# A three-helix minibinder against the RapGH repressor

The starting design is a 63-residue minibinder that lays its three helices across a largely hydrophobic, helical surface of the RapGH repressor from Brevibacillus laterosporus.

The target: MNNLLGDTLQKLRKEKKLSLRAVGEITGLSYGYVRDIEIGINRKTDSPMIPTPDTLRKFAQAYDYPYQDLMRIAGHLEDASGHLILDDPNISDENKELFRKILDLPPDQYDLVKNIINNFKNEIK

The starting binder: SVIDEIKEMLKSFSEEELEESIRVGNRMYDVLSKRYGEEDYRAQTELAAIMIMSKELMKLRNQ

Structure prediction before any mutation:
Amino acid sequence: MNNLLGDTLQKLRKEKKLSLRAVGEITGLSYGYVRDIEIGINRKTDSPMIPTPDTLRKFAQAYDYPYQDLMRIAGHLEDASGHLILDDPNISDENKELFRKILDLPPDQYDLVKNIINNFKNEIK
Amino acid sequence: SVIDEIKEMLKSFSEEELEESIRVGNRMYDVLSKRYGEEDYRAQTELAAIMIMSKELMKLRNQ
């Protein structure tokens, strides 16, 4: 199951002995949204839940857990200096959108990814 | 598919934007592969995207 973020957030909540409603009150998020993030699926759209950095910061504060660790678990990438790559103002908006879409590629399309790589390797032999 | 959407977006990119795409992609791949391993799905997806970008750039340079 590729829901490491949701599982981590649920573990942290249970360690603090907090209900979903209590977390919602602390973070200002609805408890249904908190639950959907923990499950990893948006029930209204039946699509993956990918929390924003601001939302992850709220969880980090609520659980007294390192924000950078939640960011890494969620796949928000930092360079060697600790700066988020996709927040770099020198990257064009077109490329930022492109790389957000690449990062959101569903795991069930992994066979397609493998085929692209294999075809490329065969072309350059 | 999302891959087809990525390919379509790249067709509108200029040579300069494609060169930027490859630079950013290499940065992303380096971080992902070191963090999760080269065989990880996320690193492999980035690698595939870089290959697509490189093919598009070659097409523009050969025109």

On binder helix 1, I3, I6 and M9 cover a patch that includes the target's L98, I102 and L105. Helix 2 brings V24 and M28 against target F99, with polar contacts around target D88 to N95. Helix 3 runs from Y41, beside the target's P106 loop, past A48, against target I116 and I117, to K55, which pairs with target E123.

Every structure, gain, loss and tie here is computed rather than measured. Each mutant is built on the best design so far, called the parent.

## The hydrophobic face and its charged rim

Does the V24A, R27K, K55G mutant bind more tightly than the parent? No, predicted binding is far weaker. In the parent, V24 touches target I91 and F99, while R27 and K55 form salt bridges to target D88 and E123. The mutant cannot be placed reliably, but less packing and a helix-loosening glycine are plausible costs.

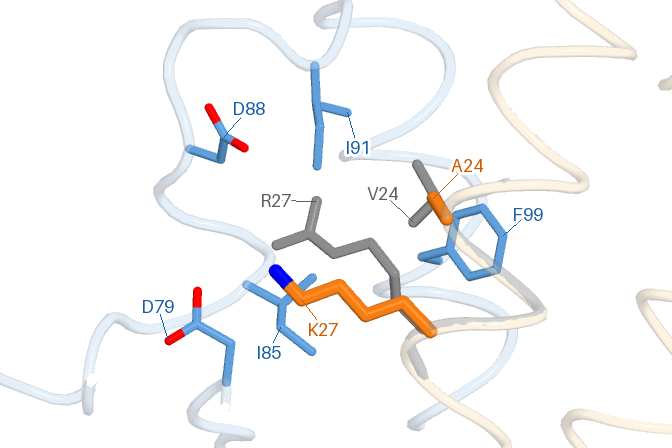
R27K and V24A overlaid on the parent's pose near target D88, I91 and F99, with old side chains gray, new ones orange and target residues blue. The close-ups each come from a single predicted structure, whose polar contacts are dashed; the discussion ignores those that don't recur across predictions.

Is E5R, S21K, G25S predicted to be an improvement? No, it is a large step backward, with no dependable structure. The parent's E5 pairs with target K101, S21 hydrogen-bonds to target N95, and G25 grazes target F99. Larger side chains at 21 and 25 may crowd the interface.

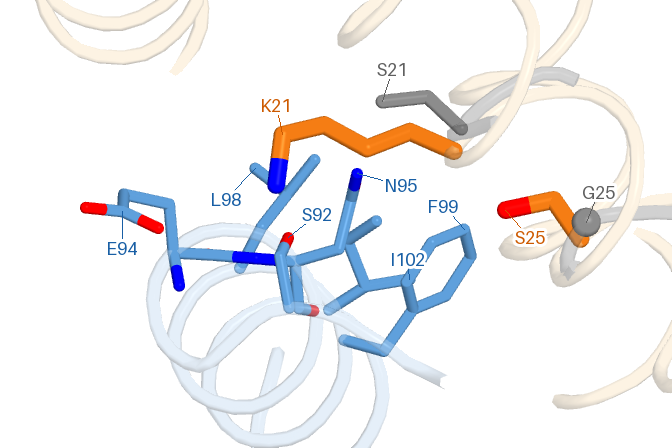
S21K and G25S overlaid on the parent's pose near target N95, L98 and F99.

What happens with I3A, V24I and A48F? Predicted binding gets much weaker, and the binder's placement becomes uncertain. The parent's I3 and A48 both rest against target I116. Shrinking one could leave a gap and enlarging the other could cause a clash, while V24I adds bulk beside target F99.

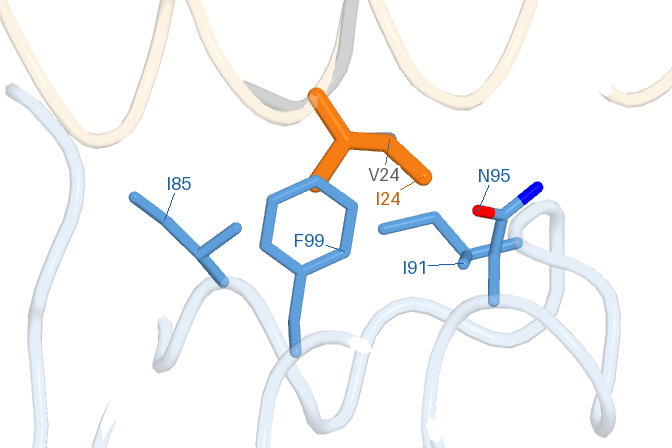
V24I overlaid on the parent's pose near target I85, I91, N95 and F99.

Do I3V, E5L and A48S damage binding? They do, severely, and the prediction yields no trustworthy pose. Valine has less reach than I3 toward target L105, L112 and I116, and leucine cannot form E5's salt bridge. Serine would bring a hydroxyl against target I116 and I117, whose side chains offer it no hydrogen bond.

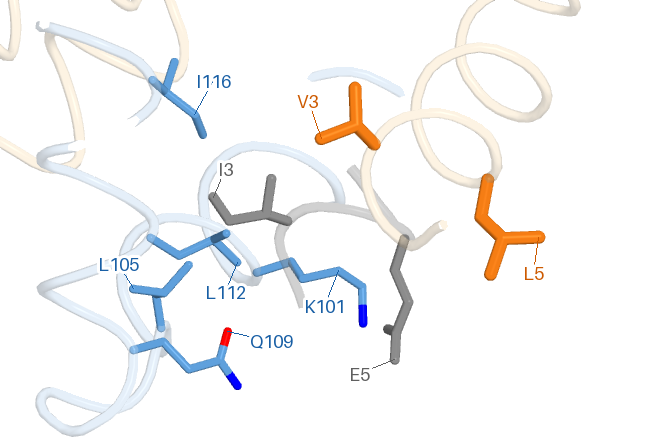
I3V and E5L overlaid on the parent's pose near target K101, L105, L112 and I116.

What do V24M, Y41L and Q44W mean for target engagement? It is predicted to weaken. M24 adds contacts with target I85 and N95, but L41 loses the tyrosine's hold on the P106 loop. W44 only brushes target I117, where glutamine lay against both that residue and target Y110. The binder shifts, and its I3 leaves target I116.

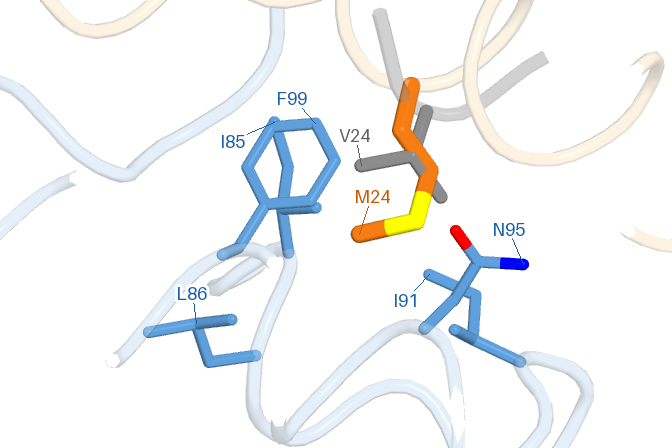
V24M beside target I85, I91, N95 and F99.

How does L32K, E39Y, A48I compare with the parent? It is expected to fall far short, with no reliable pose. L32K puts a charge where leucine met target L77, and E39Y replaces a residue that hardly reached target Y110. Isoleucine may be too bulky for alanine's place against target I116 and I117.

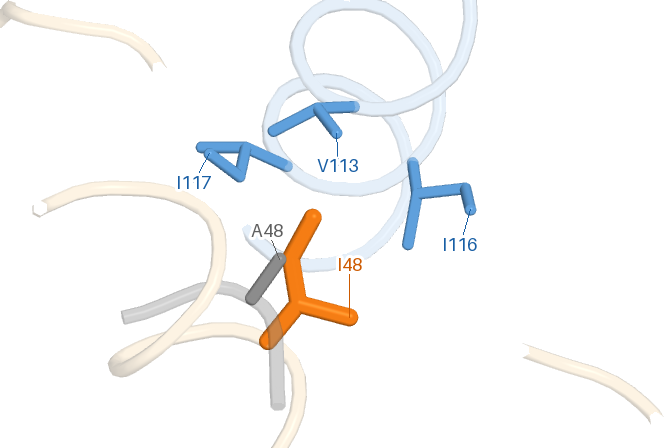
A48I beside target V113, I116 and I117.

Does the I3T, E17W, L32T mutant bind more tightly? No, computed binding is much weaker and the pose is unresolved. E17W removes a negative charge near target E94. Any benefit may be outweighed by the bulky new ring, or by swapping the hydrophobic I3 and L32 for smaller, more polar threonines.

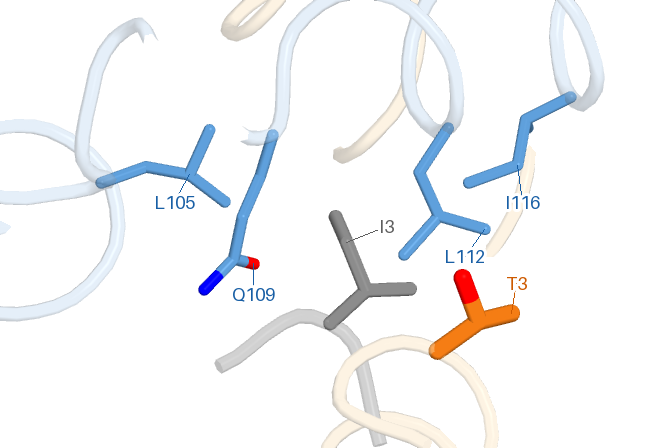
I3T overlaid on the parent's pose near target L105, L112 and I116.

Is I6Y, T45I, A48L a predicted improvement? No, it is a major setback. All three substitutions add bulk at existing contacts: I6 with target L98 and I102, T45 with target L105, and A48 with target I116 and I117. Overpacking is a reasonable guess, though there is no credible structure to check it against.

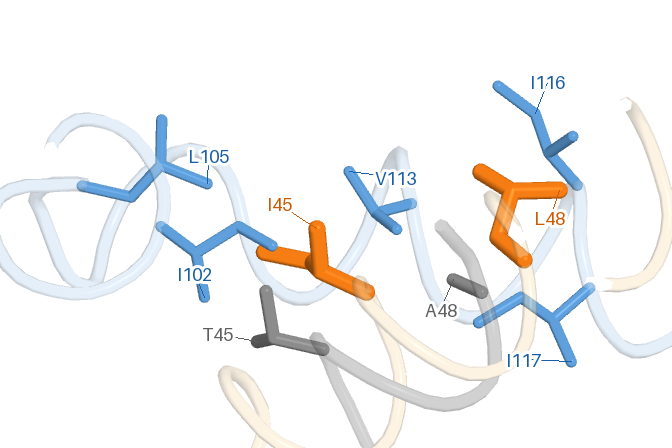
A48L and T45I beside target I102, L105, I116 and I117.

## Around the target's I102 and L105

What happens if we go with E17R, Y41F and E46M? Predicted binding improves, and this mutant becomes the parent. R17 replaces a like-charge encounter with a salt bridge to target E94. M46 puts a flexible, nonpolar chain where an acid faced target F99, and also reaches target I102 and L103. F41 keeps the ring's packing while giving up tyrosine's hydrogen bonds to the target backbone. Better charge matching and packing could both contribute.

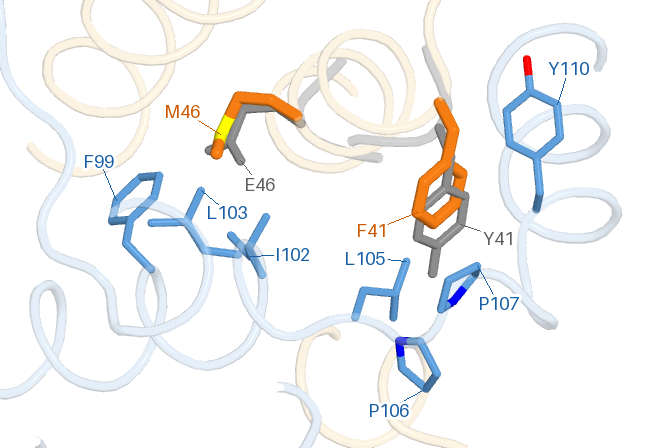
Y41F and E46M beside target F99, I102, L103, P106 and Y110.

Do V2E, I6W and M51V damage binding? They don't; predicted binding improves, and all three carry forward into the new parent. W6 spans target L98, I102 and now L105, while E2 lies against target L105 and Q109. V51 trades target I117 for I116 and keeps F120. Binder L47 and A48 also gain contacts, suggesting that the substitutions together let the helices fit more snugly.

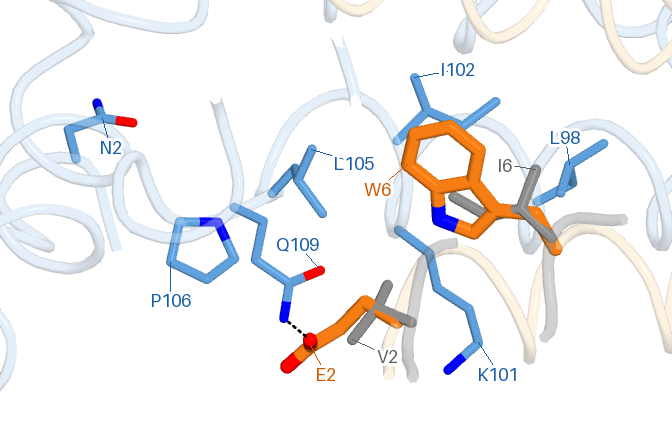
I6W and V2E beside target L98, I102, L105 and Q109.

## Helix 1 and the target's L98

What do S1G, E5D and L10R do to engagement? It is predicted to drop sharply. None of the new residues keeps a steady contact, and binder E2 and W6 both leave target L105. D5 loses the salt bridge, while R10 puts a charge where leucine met target L98, which may unsettle helix 1.

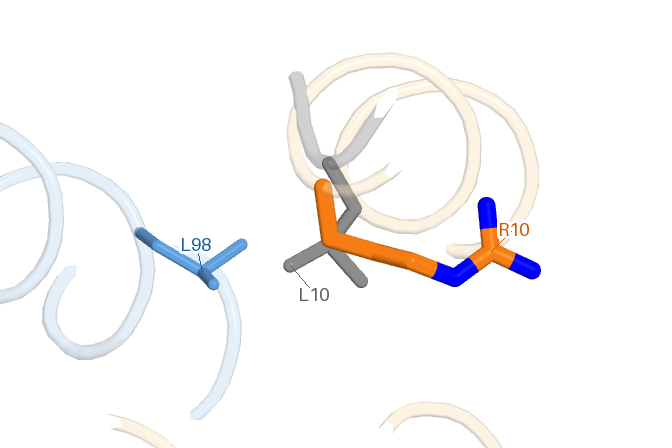
L10R beside target L98.

How does W6I, M9K, S33V measure up? It is predicted to underperform the parent. I6 touches the same target residues as tryptophan, though with less surface, and position 33 stays off the interface. K9 merely skims target L98, whereas methionine also lay along target E97 and K101. Thinner packing on helix 1 may explain the loss.

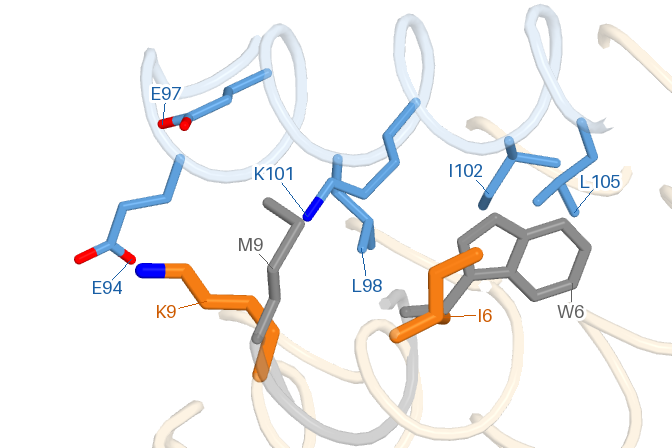
W6I and M9K beside target E97, L98, K101 and I102.

## The target's loops and neighboring helices

Does the E2R, M9F, F41E mutant bind more tightly? No, predicted binding is essentially unchanged, so the parent stays. R2 adds target P106 and a backbone hydrogen bond with target Q109, and F9 still covers target E97 and L98. E41 leaves the loop and keeps only target Y110. Gains and losses may cancel.

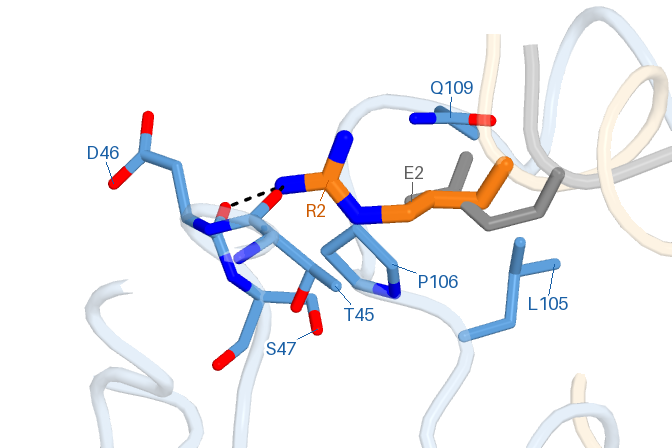
E2R beside target L105, P106 and Q109.

Is V24I, F41T, T45Q expected to be an improvement? No, it is a step backward. I24 adds target N95 and Q45 hydrogen-bonds to the backbone of target I102, but Q45 lets go of target V113, and binder R27 loses its salt bridge. T41 keeps only target Y110, as E41 did in the tied mutant, so losing the ring may not be the whole explanation.

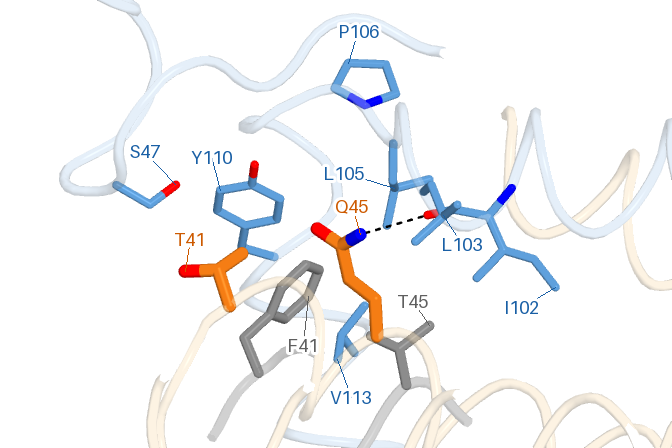
F41T and T45Q beside target I102, L105, Y110 and V113.

What happens with M9V, E20Q and M28P? Modelled binding gets weaker. V9 has no steady contact, Q20 loses the hydrogen bonds to target S92, and P28 keeps target L86 and F99 but drops I85 and L103. Proline may also distort helix 2, which would fit the binder's shifted pose.

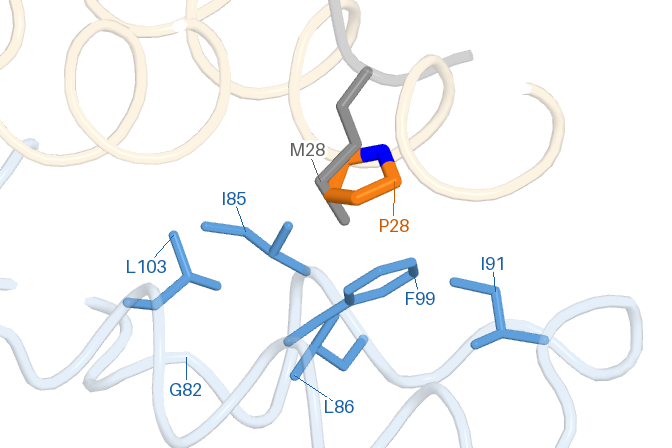
M28P beside target I85, L86, F99 and L103.

Do I3H, M9N and Y36W harm binding? They do; predicted binding suffers badly. H3 leaves target L105, L112 and I116 for P106, and N9 makes no lasting contact. W36 finds target T52, P53 and H76, but that apparently cannot offset making helix 1's hydrophobic face more polar.

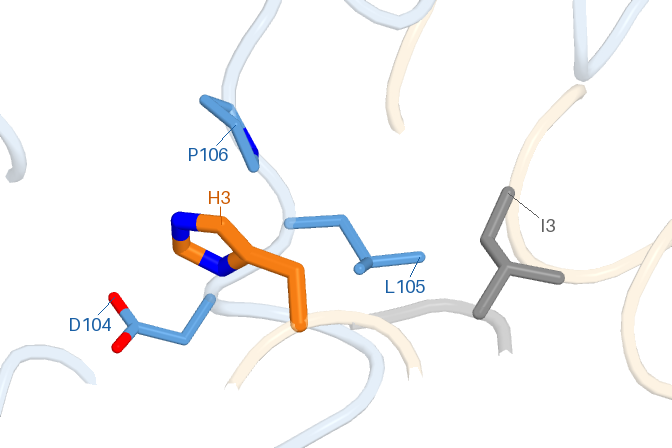
I3H near target D104, L105 and P106, with the parent overlaid on the mutant's pose.

What follows for engagement from W6Y, L32T and Q44F? It is predicted to be far weaker. Y6 retains tryptophan's partners and adds a hydrogen bond to the backbone of target K101, so its own contacts don't explain the drop. T32 remains marginal, F44 loses target I117, and binder F41 leaves the P106 loop as the pose moves. The cost may lie in that wider rearrangement.

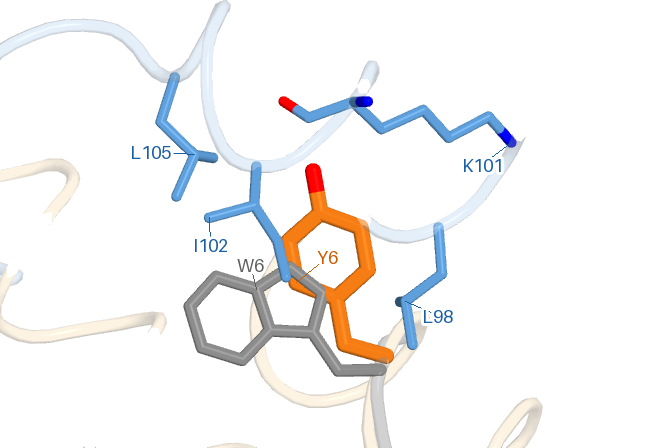
W6Y near target L98, K101, I102 and L105, with the parent overlaid on the mutant's pose.

How does E5D, L32M, R35D compare with the parent? It is predicted to be roughly equal, and is not carried forward. M32 and D35 make only glancing contact with target L103 and S81. D5 loses the salt bridge to target K101, which suggests that this pairing is dispensable.

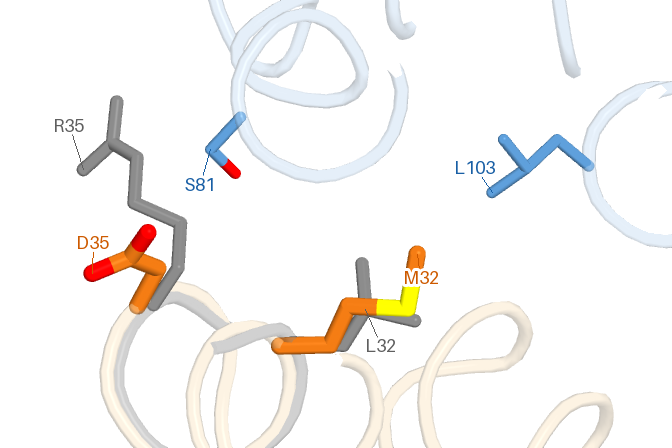
R35D and L32M near target S81 and L103, with the parent overlaid on the mutant's pose.

## The whole interface

The best design carries V2E, I6W, E17R, Y41F, E46M and M51V. It is predicted to be far better than the start, with a confidently modelled interface.

Its sequence: SEIDEWKEMLKSFSEERLEESIRVGNRMYDVLSKRYGEEDFRAQTMLAAIVIMSKELMKLRNQ

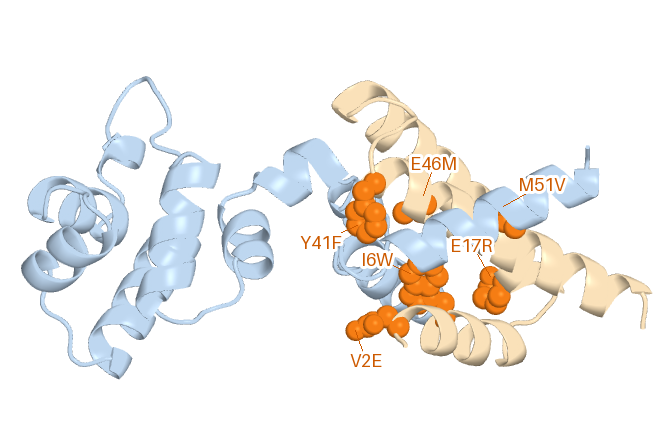
The final complex, with the target pale blue, the binder pale orange and side chains that differ from the start as orange spheres.

Because substitutions always come in threes, each position's preference is an inference. The predictions favor a well-fitted hydrophobic face: binder I3 against target L105, L112 and I116, W6 and L10 against target L98, and a large nonpolar residue such as methionine or phenylalanine at 9. Around target F99, they favor V24, M28 and M46. Along the target helix bearing I116 and I117, they favor Q44, a small A48 and a compact V51.

At the rim, the favored design has a positive residue at 17 opposite target E94, E20 hydrogen-bonded to target S92, and F41 on the P106 loop. Binder positions 2, 5, 32, 35 and 41 can change without a net loss in some combinations.

The predictions argue against shrinking I3 or making it polar, enlarging A48, placing short or charged residues at 9 or a charge at 10, and introducing an aromatic ring at 44 or proline within helix 2.